# Mutations in a minibinder against a bacterial toxin 24 domain-containing protein

The target was a bacterial toxin 24 domain-containing protein, of which the sequence below may be a single domain. The binder was a helical miniprotein of 79 residues.

Target sequence: MKNSEYKALHDLPKKTKSTHLLCAANGQQANYDGFALLEPSNTFKVIQNRKGHRRTNCLSYMLFHHKSEKMIRIDLNGKPHEGVATPHVHIFDDQHQNGQHAIPLTNLVNYNCTDEIVTSLMEFLKYNNFEISDITIEQPLI

Starting binder sequence: SEKEEILKMTKKAGVELTEERYEFLKKEPFRSYYDRLRNFYYYLKKKPGSEVLKESFKRFKKELKNVLKKVDKEIKKLQ

Folding the sequences together gives this model.
């Protein structure tokens, strides 16, 4: 999408449909539906992905607008992308080659780079302007 | 009060939100528009220079004017 469109969608205040979020089980993914508070027709989906090819501690986040429009991906661990080590960010706008260009996660000012599944999910929601004050995040038992 | 400030905000924006309209907007089936209006008040107060919020409010204003016509019909049923 155009950078101006990405910024507009990013800056919209958002809320998850549920205030109780369960993290993905190890090796799985979890989805969280959301919407823009001021324009509820703008819907969002957050994915916490714990699926790994070979290991263990695979953790990434994706934000979609209207189901299929990619906005941002954060890879907290895994392989480098074109020389950029994890943790890194893909922004799906025209200033970042529609997500082909990775930037270090440290370029996001004050972003907590933890790979802990509860804290990292909360950080991803906060960065993307979700209201978090009433959100409870729970780990799965396993 | 929050009510008085919301009424000022809508009047300044060219939407007449009388006290009767405000109270009816708080009821079903209009409640979602009331909640969005409160959210606009809160976010515009916090970020008054945000172009994203201003543009979103312009689109909402068109919706609100249409809903207030329906609110007026409900008010007339009680008179």
């Amino acid at each position: 999408m155009k950078n101006s469109e990405y910024k507009a969608l990013h800056d919209l205040p958002k809320k998850t449909k549920s205030t109780h979020l369960l993290c993905a089980a190890n090796g799985q993914q979890a989805n969280y539906d959301g919407f823009a508070l001021l324009e509820p027709s703008n819907t969002f989906k957050v994915i916490q992905n714990r699926k790994g090819h070979r290991r263990t501690n695979c953790l990434s986040y994706m934000l979609f607008h209207h189901k299929s429009e990619k906005m941002i991906r954060i890879d907290l661990n895994g392989k480098p992308h074109e020389g950029v080590a994890t943790p890194h960010v893909h922004i799906f706008d025209d200033q970042h080659q529609n997500g082909q260009h990775a930037i270090p996660l440290t370029n996001l000012v004050n972003y907590n780079c933890t790979d802990e599944i509860v804290t990292s999910l909360m950080e991803f929601l906060k960065y993307n302007n979700f209201e978090i004050s009433d959100i409870t995040i729970e780990q799965p038992l396993i | 009060s929050e009510k008085e400030e919301i009424l000022k905000m809508t009047k300044k924006a060219g939407v007449e939100l009388t006290e009767e309209r405000y109270e009816f907007l708080k009821k079903e089936p209009f409640r979602s528009y009331y909640d969005r209006l409160r959210n606009f008040y809160y976010y515009l107060k916090k970020k008054p220079g945000s172009e994203v919020l201003k543009e979103s409010f312009k689109r909402f204003k068109k919706e609100l004017k249409n809903v207030l016509k329906k609110v007026d019909k409900e008010i007339k049923k009680l008179q």

The site on the target comprised Ala8 and Asp11 in a helix, together with the loop residues Leu12, Pro13, Leu37, Leu38, Glu39, Pro40 and Glu131. It offered nonpolar side chains, exposed backbone and acidic groups, and the binder faced it with helices 3 and 4. All structures and outcomes described here were computed, and none was measured. Each trial made one mutation in the template, meaning the best design up to that point, and was compared with it.

## The surface facing the target's Pro13, Leu38 and Pro40

In trial 1, Leu53Tyr in binder helix 4 gave a better predicted binder. Leucine had packed against the target's Pro13 alone. Tyrosine kept that contact, reached Leu38 and formed a hydrogen bond to the backbone of Asp11. Its longer, flat side chain seemed well suited to spanning nonpolar residues from separate stretches of the target chain. This variant became the template.

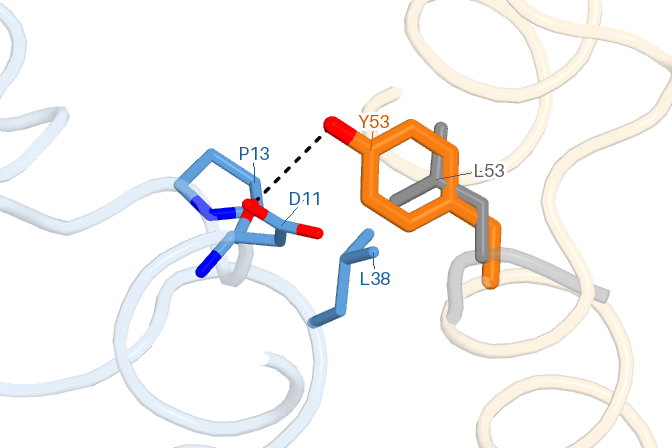
Leu53Tyr beside the target's Asp11, Pro13 and Leu38, with the old side chain in gray, the new one in orange and target residues in blue. Dashes in these pictures mark polar contacts in a single prediction; the text counts only contacts that most of the models share.

Trial 2 introduced Arg36Phe in helix 3, and the design was far less likely to bind, by the model. Arginine had donated a hydrogen bond to the backbone of the target's Leu38 while lying against Pro40. With phenylalanine, no reliable arrangement of the complex emerged. The ring could not supply that bond, and its rigid bulk may also have fitted badly.

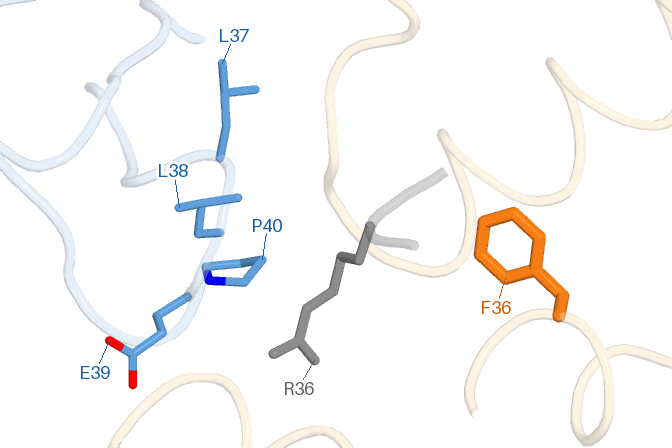
Arg36Phe laid onto the earlier design's pose, near the target's Leu37, Leu38, Glu39 and Pro40.

Arg36Val, in trial 3, made a much poorer predicted binder. Valine still touched the target's Pro40, but the bond to the Leu38 backbone was gone, and contacts shifted elsewhere. The binder's Asn39 gained packing and a backbone hydrogen bond with target Leu37, and its Lys46 formed a salt bridge with Glu131. Meanwhile, binder Tyr43 lost its hydrogen bond to Glu131, Val52 left Ala8, and Tyr53 left Pro13. This suggested that the arginine's backbone bond had helped hold this template in register.

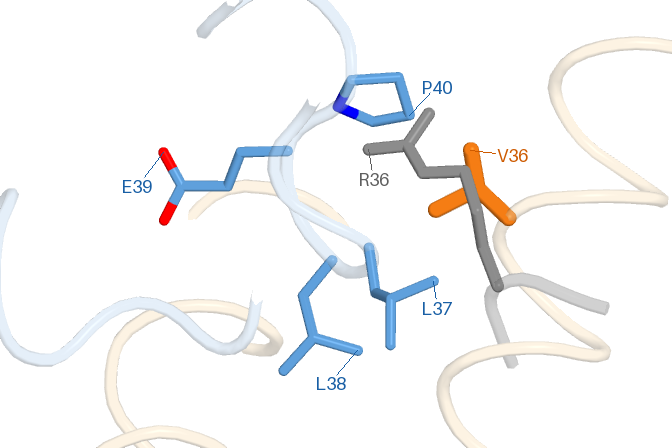
Arg36Val next to the target's Leu37, Leu38, Glu39 and Pro40.

Trial 4 tested Phe40Val, also in helix 3, which left the design much less likely to bind, by the model. The phenylalanine ring had rested on the target's Leu38, whereas the valine variant could not be placed on the target with confidence. A short, branched side chain probably lacked the reach to cover that leucine.

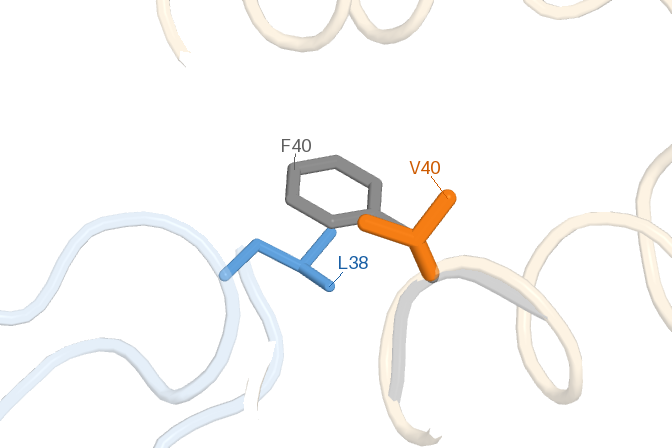
Phe40Val superimposed on the earlier design's pose, with the target's Leu38.

With Tyr53Met, trial 5 produced a far poorer predicted binder. Tyrosine had linked the target's Pro13, Leu38 and Asp11 backbone, and without it the binding mode became uncertain. Methionine is long and nonpolar, but its flexible chain was presumably no substitute for a broad ring with a polar tip.

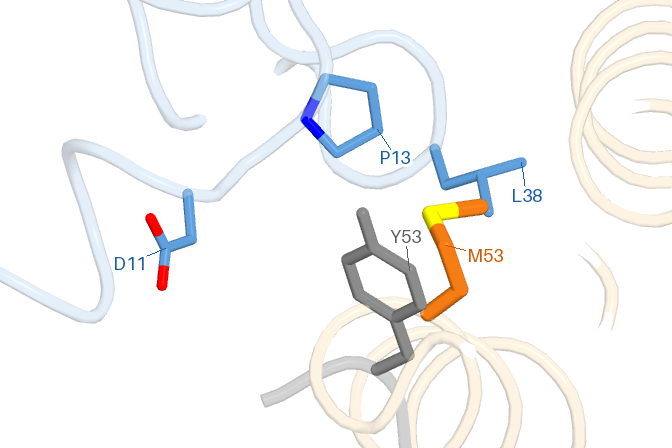
Tyr53Met with the target's Asp11, Pro13 and Leu38.

The Phe40Leu variant of trial 6 was far less likely to bind, by the model. The ring's contact with target Leu38 again gave way to a complex with no dependable pose. Since leucine is larger than valine and still nonpolar, the two results pointed to a need for a flat side chain here, beyond simple hydrophobicity.

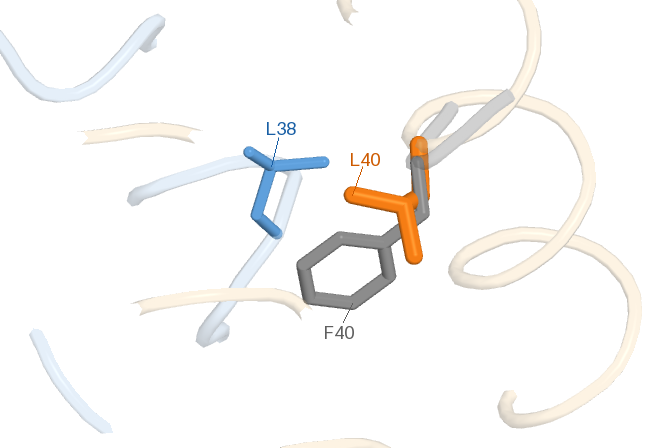
Phe40Leu beside the target's Leu38.

## Helix 4 opposite the target's Glu39 and Leu12

In trial 7, Ser56Asn yielded a much poorer predicted binder. The serine had sat against the target's Glu39 and hydrogen bonded to it, while the asparagine variant found no well-defined position on the target. Asparagine can also donate hydrogen bonds, so the likely difficulty was its greater size or different geometry at a point of close approach.

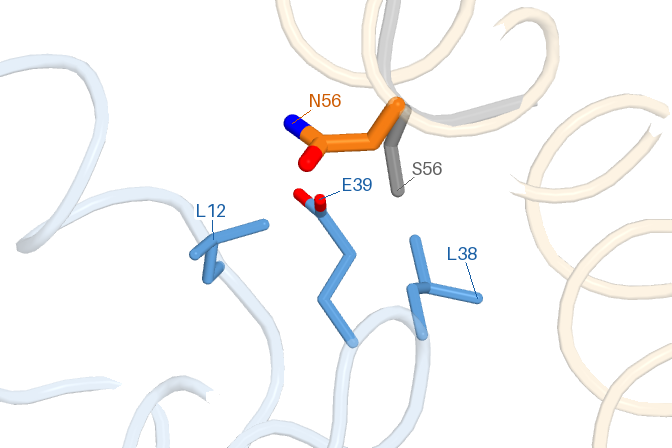
Ser56Asn laid onto the earlier design's pose, among the target's Leu12, Leu38 and Glu39.

Val52Ala made the design of trial 8 far less likely to bind, by the model. In the template, valine packed against the target's Ala8 and Leu12. Trimming it to a methyl group left no trustworthy pose, perhaps because too little nonpolar surface remained to meet these residues.

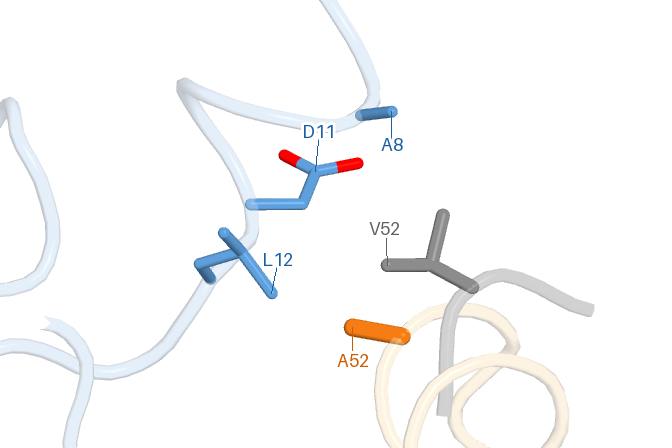
Val52Ala facing the target's Ala8, Asp11 and Leu12.

Trial 9 placed Val52Phe at the same site, and the result was a far poorer predicted binder. Valine's contacts with target Ala8 and Leu12 had no clear replacement, as the docking was again uncertain. With both a smaller and a larger nonpolar residue faring badly, this position appeared to demand a close match in size.

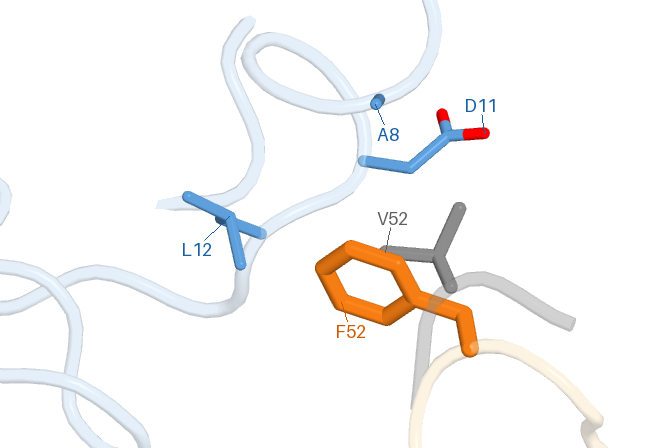
Val52Phe facing the target's Ala8, Asp11 and Leu12.

## Side chains around the target's Leu38

Phe40His, in trial 10, made the design more likely to bind, by the model. Like phenylalanine, histidine packed on the target's Leu38, but it also hydrogen bonded to that residue's backbone. The binder's Ser56 came into contact with Leu38 as well. Histidine apparently preserved the flat ring that valine and leucine had lacked while adding a polar group within reach of the main chain. The variant, carrying His40 and Tyr53, became the template.

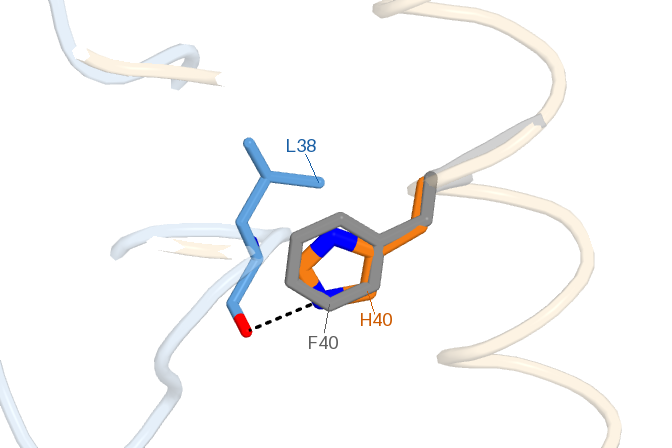
Phe40His against the target's Leu38.

In trial 11, Arg36Ile gave a poorer predicted binder. Isoleucine maintained the packing on the target's Pro40 but gave up arginine's hydrogen bond to the Leu38 backbone. The binder's His40 lost its bond to that backbone too. Isoleucine may have shifted the local fit enough to leave this part of the target loop without either partner.

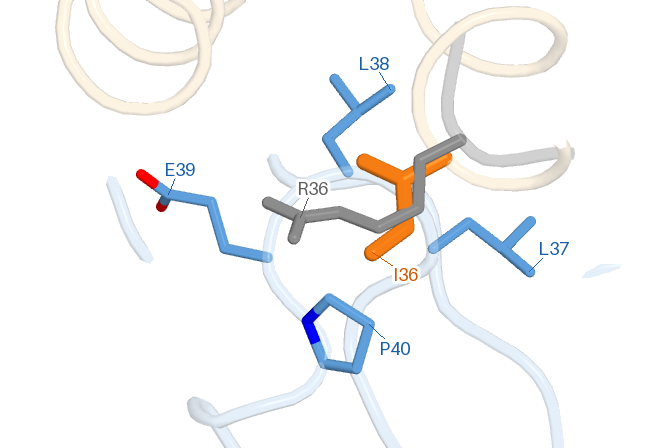
Arg36Ile near the target's Leu37, Leu38, Glu39 and Pro40.

Trial 12 restored the starting residue with Tyr53Leu, and the design was less likely to bind, by the model. Tyrosine had covered the target's Pro13 and Leu38, whereas leucine reached only Pro13, and the binder's Ser56 also lost touch with Leu38. In this template Tyr53 no longer showed its hydrogen bond to Asp11, so its advantage seemed to lie mainly in wider packing.

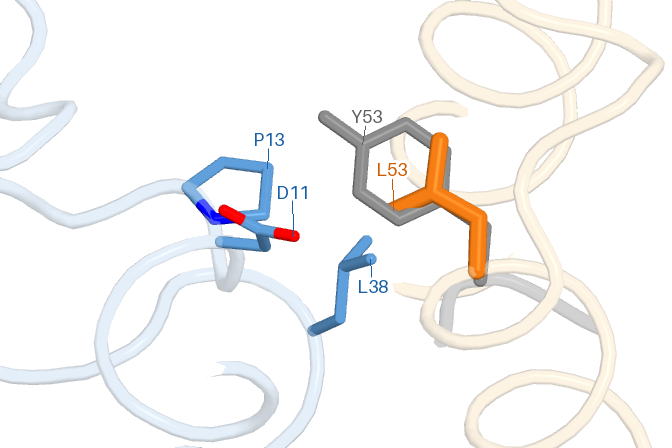
Tyr53Leu with the target's Asp11, Pro13 and Leu38.

Arg36Val was tested again in trial 13, where it gave a better predicted binder. As before, valine kept the contact with target Pro40 and dropped the bond to the Leu38 backbone, but this time the other contacts held. The only sequence difference from trial 3 was His40 in place of Phe40. A plausible reading was that histidine now secured the Leu38 backbone, freeing position 36 to serve as a compact nonpolar contact. Isoleucine had disturbed the histidine's bond, while the smaller valine left it intact. The variant became the template, with Val36, His40 and Tyr53.

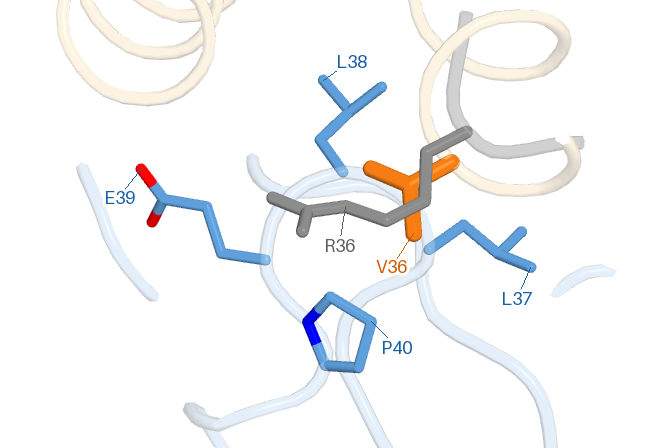
Arg36Val beside the target's Leu37, Leu38, Glu39 and Pro40.

## The edges of the interface and the scaffold behind it

In trial 14, Asn66Glu in helix 4 left the design about as likely to bind as before, by the model. Neither residue made a lasting contact with the target, so the added negative charge probably had little to act on there. The mutation was not carried forward.

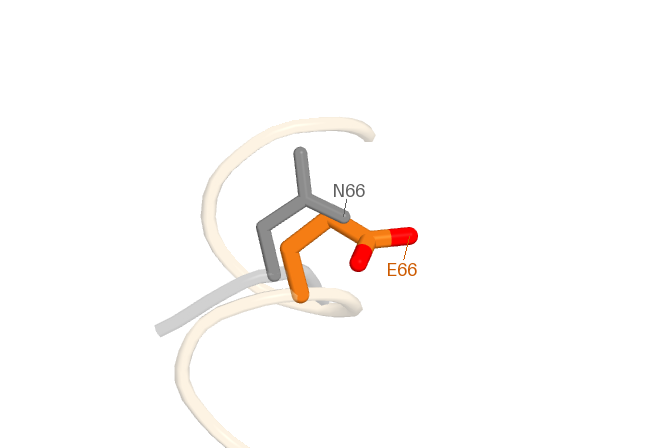
Asn66Glu, with no target residue close enough to be drawn.

Trial 15 made Ala13Gly in binder helix 1 and produced a far poorer predicted binder. The alanine had no steady contact with the target, yet the glycine variant lacked a convincing pose. Interface contacts did not explain this. Glycine tends to destabilize helices, so an effect on the binder's own fold was one possibility.

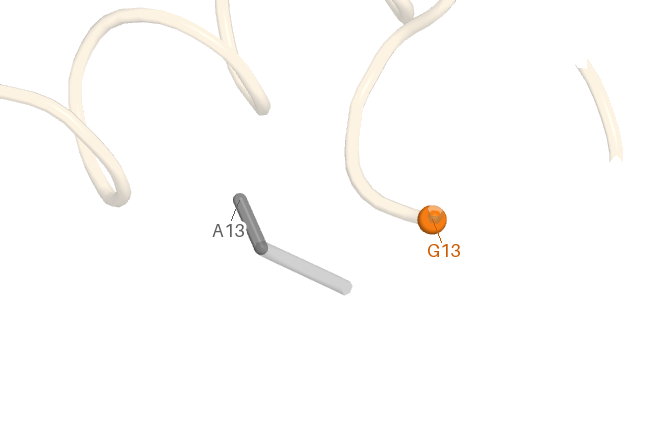
Ala13Gly laid onto the earlier design's pose, with no target residue near enough to be shown.

Asn39Ser, in trial 16, rendered the design much less likely to bind, by the model. In this template, the asparagine in helix 3 packed on the target's Leu37 and hydrogen bonded to its backbone. Serine only grazed Leu37 and Leu38. Although still polar, it was probably too short to bridge the gap to the loop.

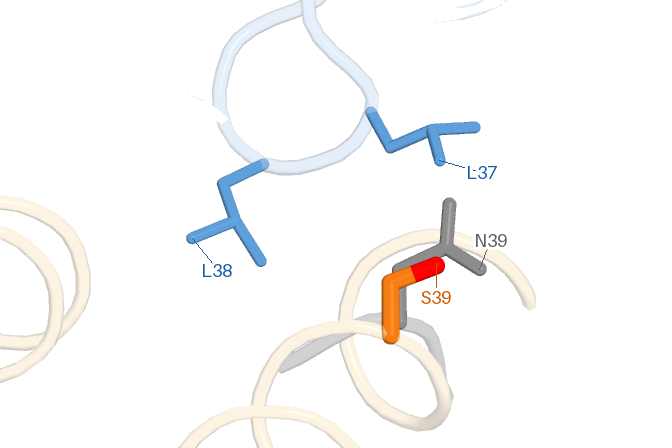
Asn39Ser opposite the target's Leu37 and Leu38.

The Val36Ala variant of trial 17 was a much poorer predicted binder. Alanine still touched the target's Pro40, and new contacts appeared: binder Tyr33 packed on Pro40, Arg59 packed on target Glu39, and Glu63 hydrogen bonded to target Ser41. However, binder Val52 came away from Leu12. The smaller side chain may have let the binder tilt toward the Pro40 side at the expense of the opposite edge. The extra contacts evidently did not compensate.

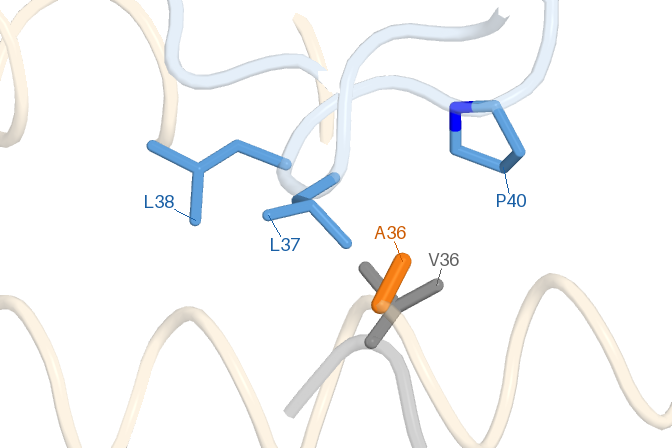
Val36Ala near the target's Leu37, Leu38 and Pro40.

In trial 18, Val52Gln left the design far less likely to bind, by the model. Valine in this template packed on the target's Asp11 and Leu12. Glutamine stayed against Asp11 and gained a hydrogen bond to the Ala8 backbone, but no longer touched Leu12. Together with the alanine and phenylalanine results, this suggested that a snug nonpolar fit on Leu12 mattered more than a new polar bond.

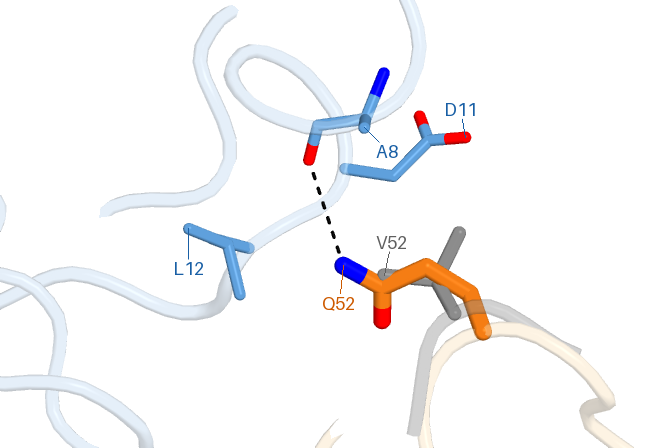
Val52Gln with the target's Ala8, Asp11 and Leu12.

Trial 19 introduced Leu78Glu near the end of helix 4, giving a poorer predicted binder. Neither side chain engaged the target consistently, so the contacts offered no explanation. Exchanging a nonpolar residue for a charged one may have affected packing within the binder. The template was kept.

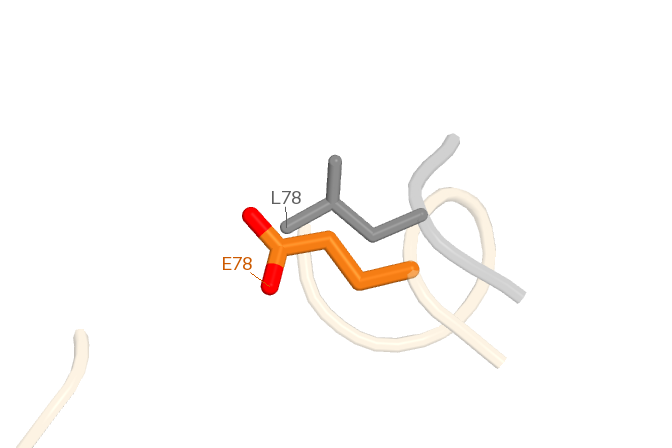
Leu78Glu, with no target residue within drawing range.

## The resulting complex

The best design was that of trial 13, which combined Arg36Val, Phe40His and Leu53Tyr. It was a far better predicted binder than the starting design, and its interface was modelled with confidence.

Final binder sequence: SEKEEILKMTKKAGVELTEERYEFLKKEPFRSYYDVLRNHYYYLKKKPGSEVYKESFKRFKKELKNVLKKVDKEIKKLQ

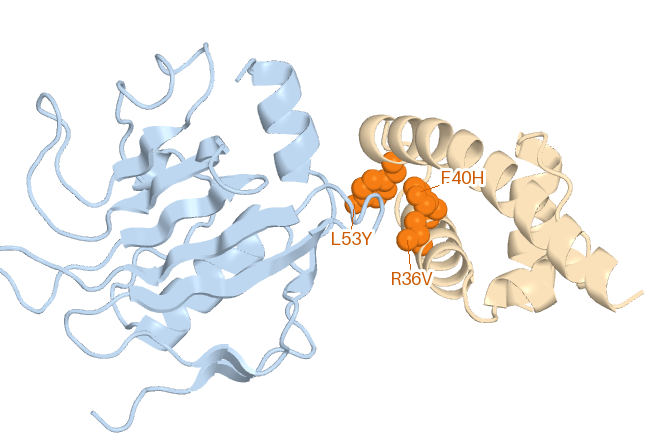
The whole final complex, with the target in pale blue, the binder in pale orange and the side chains that differ from the start as orange spheres.

## What the target wants from a binder

The predictions favored a binder that surrounded the target's Leu38 and hydrogen bonded to the backbone of its loop. At binder position 40 they favored a flat ring with a polar group, as in histidine. At position 39 they favored a polar side chain long enough to reach the Leu37 backbone, as in asparagine. Position 53 did best with tyrosine, which spanned the target's Pro13 and Leu38. The binder's Tyr43 packed on Pro13, Leu37 and Leu38 and hydrogen bonded to Glu131, and its Arg59 formed a salt bridge with target Glu39, although neither position was varied.

Elsewhere the predictions favored compact side chains: valine at binder position 52 against the target's Leu12, serine at 56 against Glu39, and valine at 36 against Pro40. The last preference held only with His40 present; alongside Phe40, arginine was strongly favored, probably because the Leu38 backbone needed a hydrogen bond partner.

The predictions disfavored replacing the rings at binder positions 40 and 53 with aliphatic side chains, departing from valine's size or nonpolar character at 36 and 52 in the final arrangement, enlarging Ser56 and shortening Asn39. They also disfavored glycine at 13 and glutamate at 78, even though both positions lay outside the modelled interface.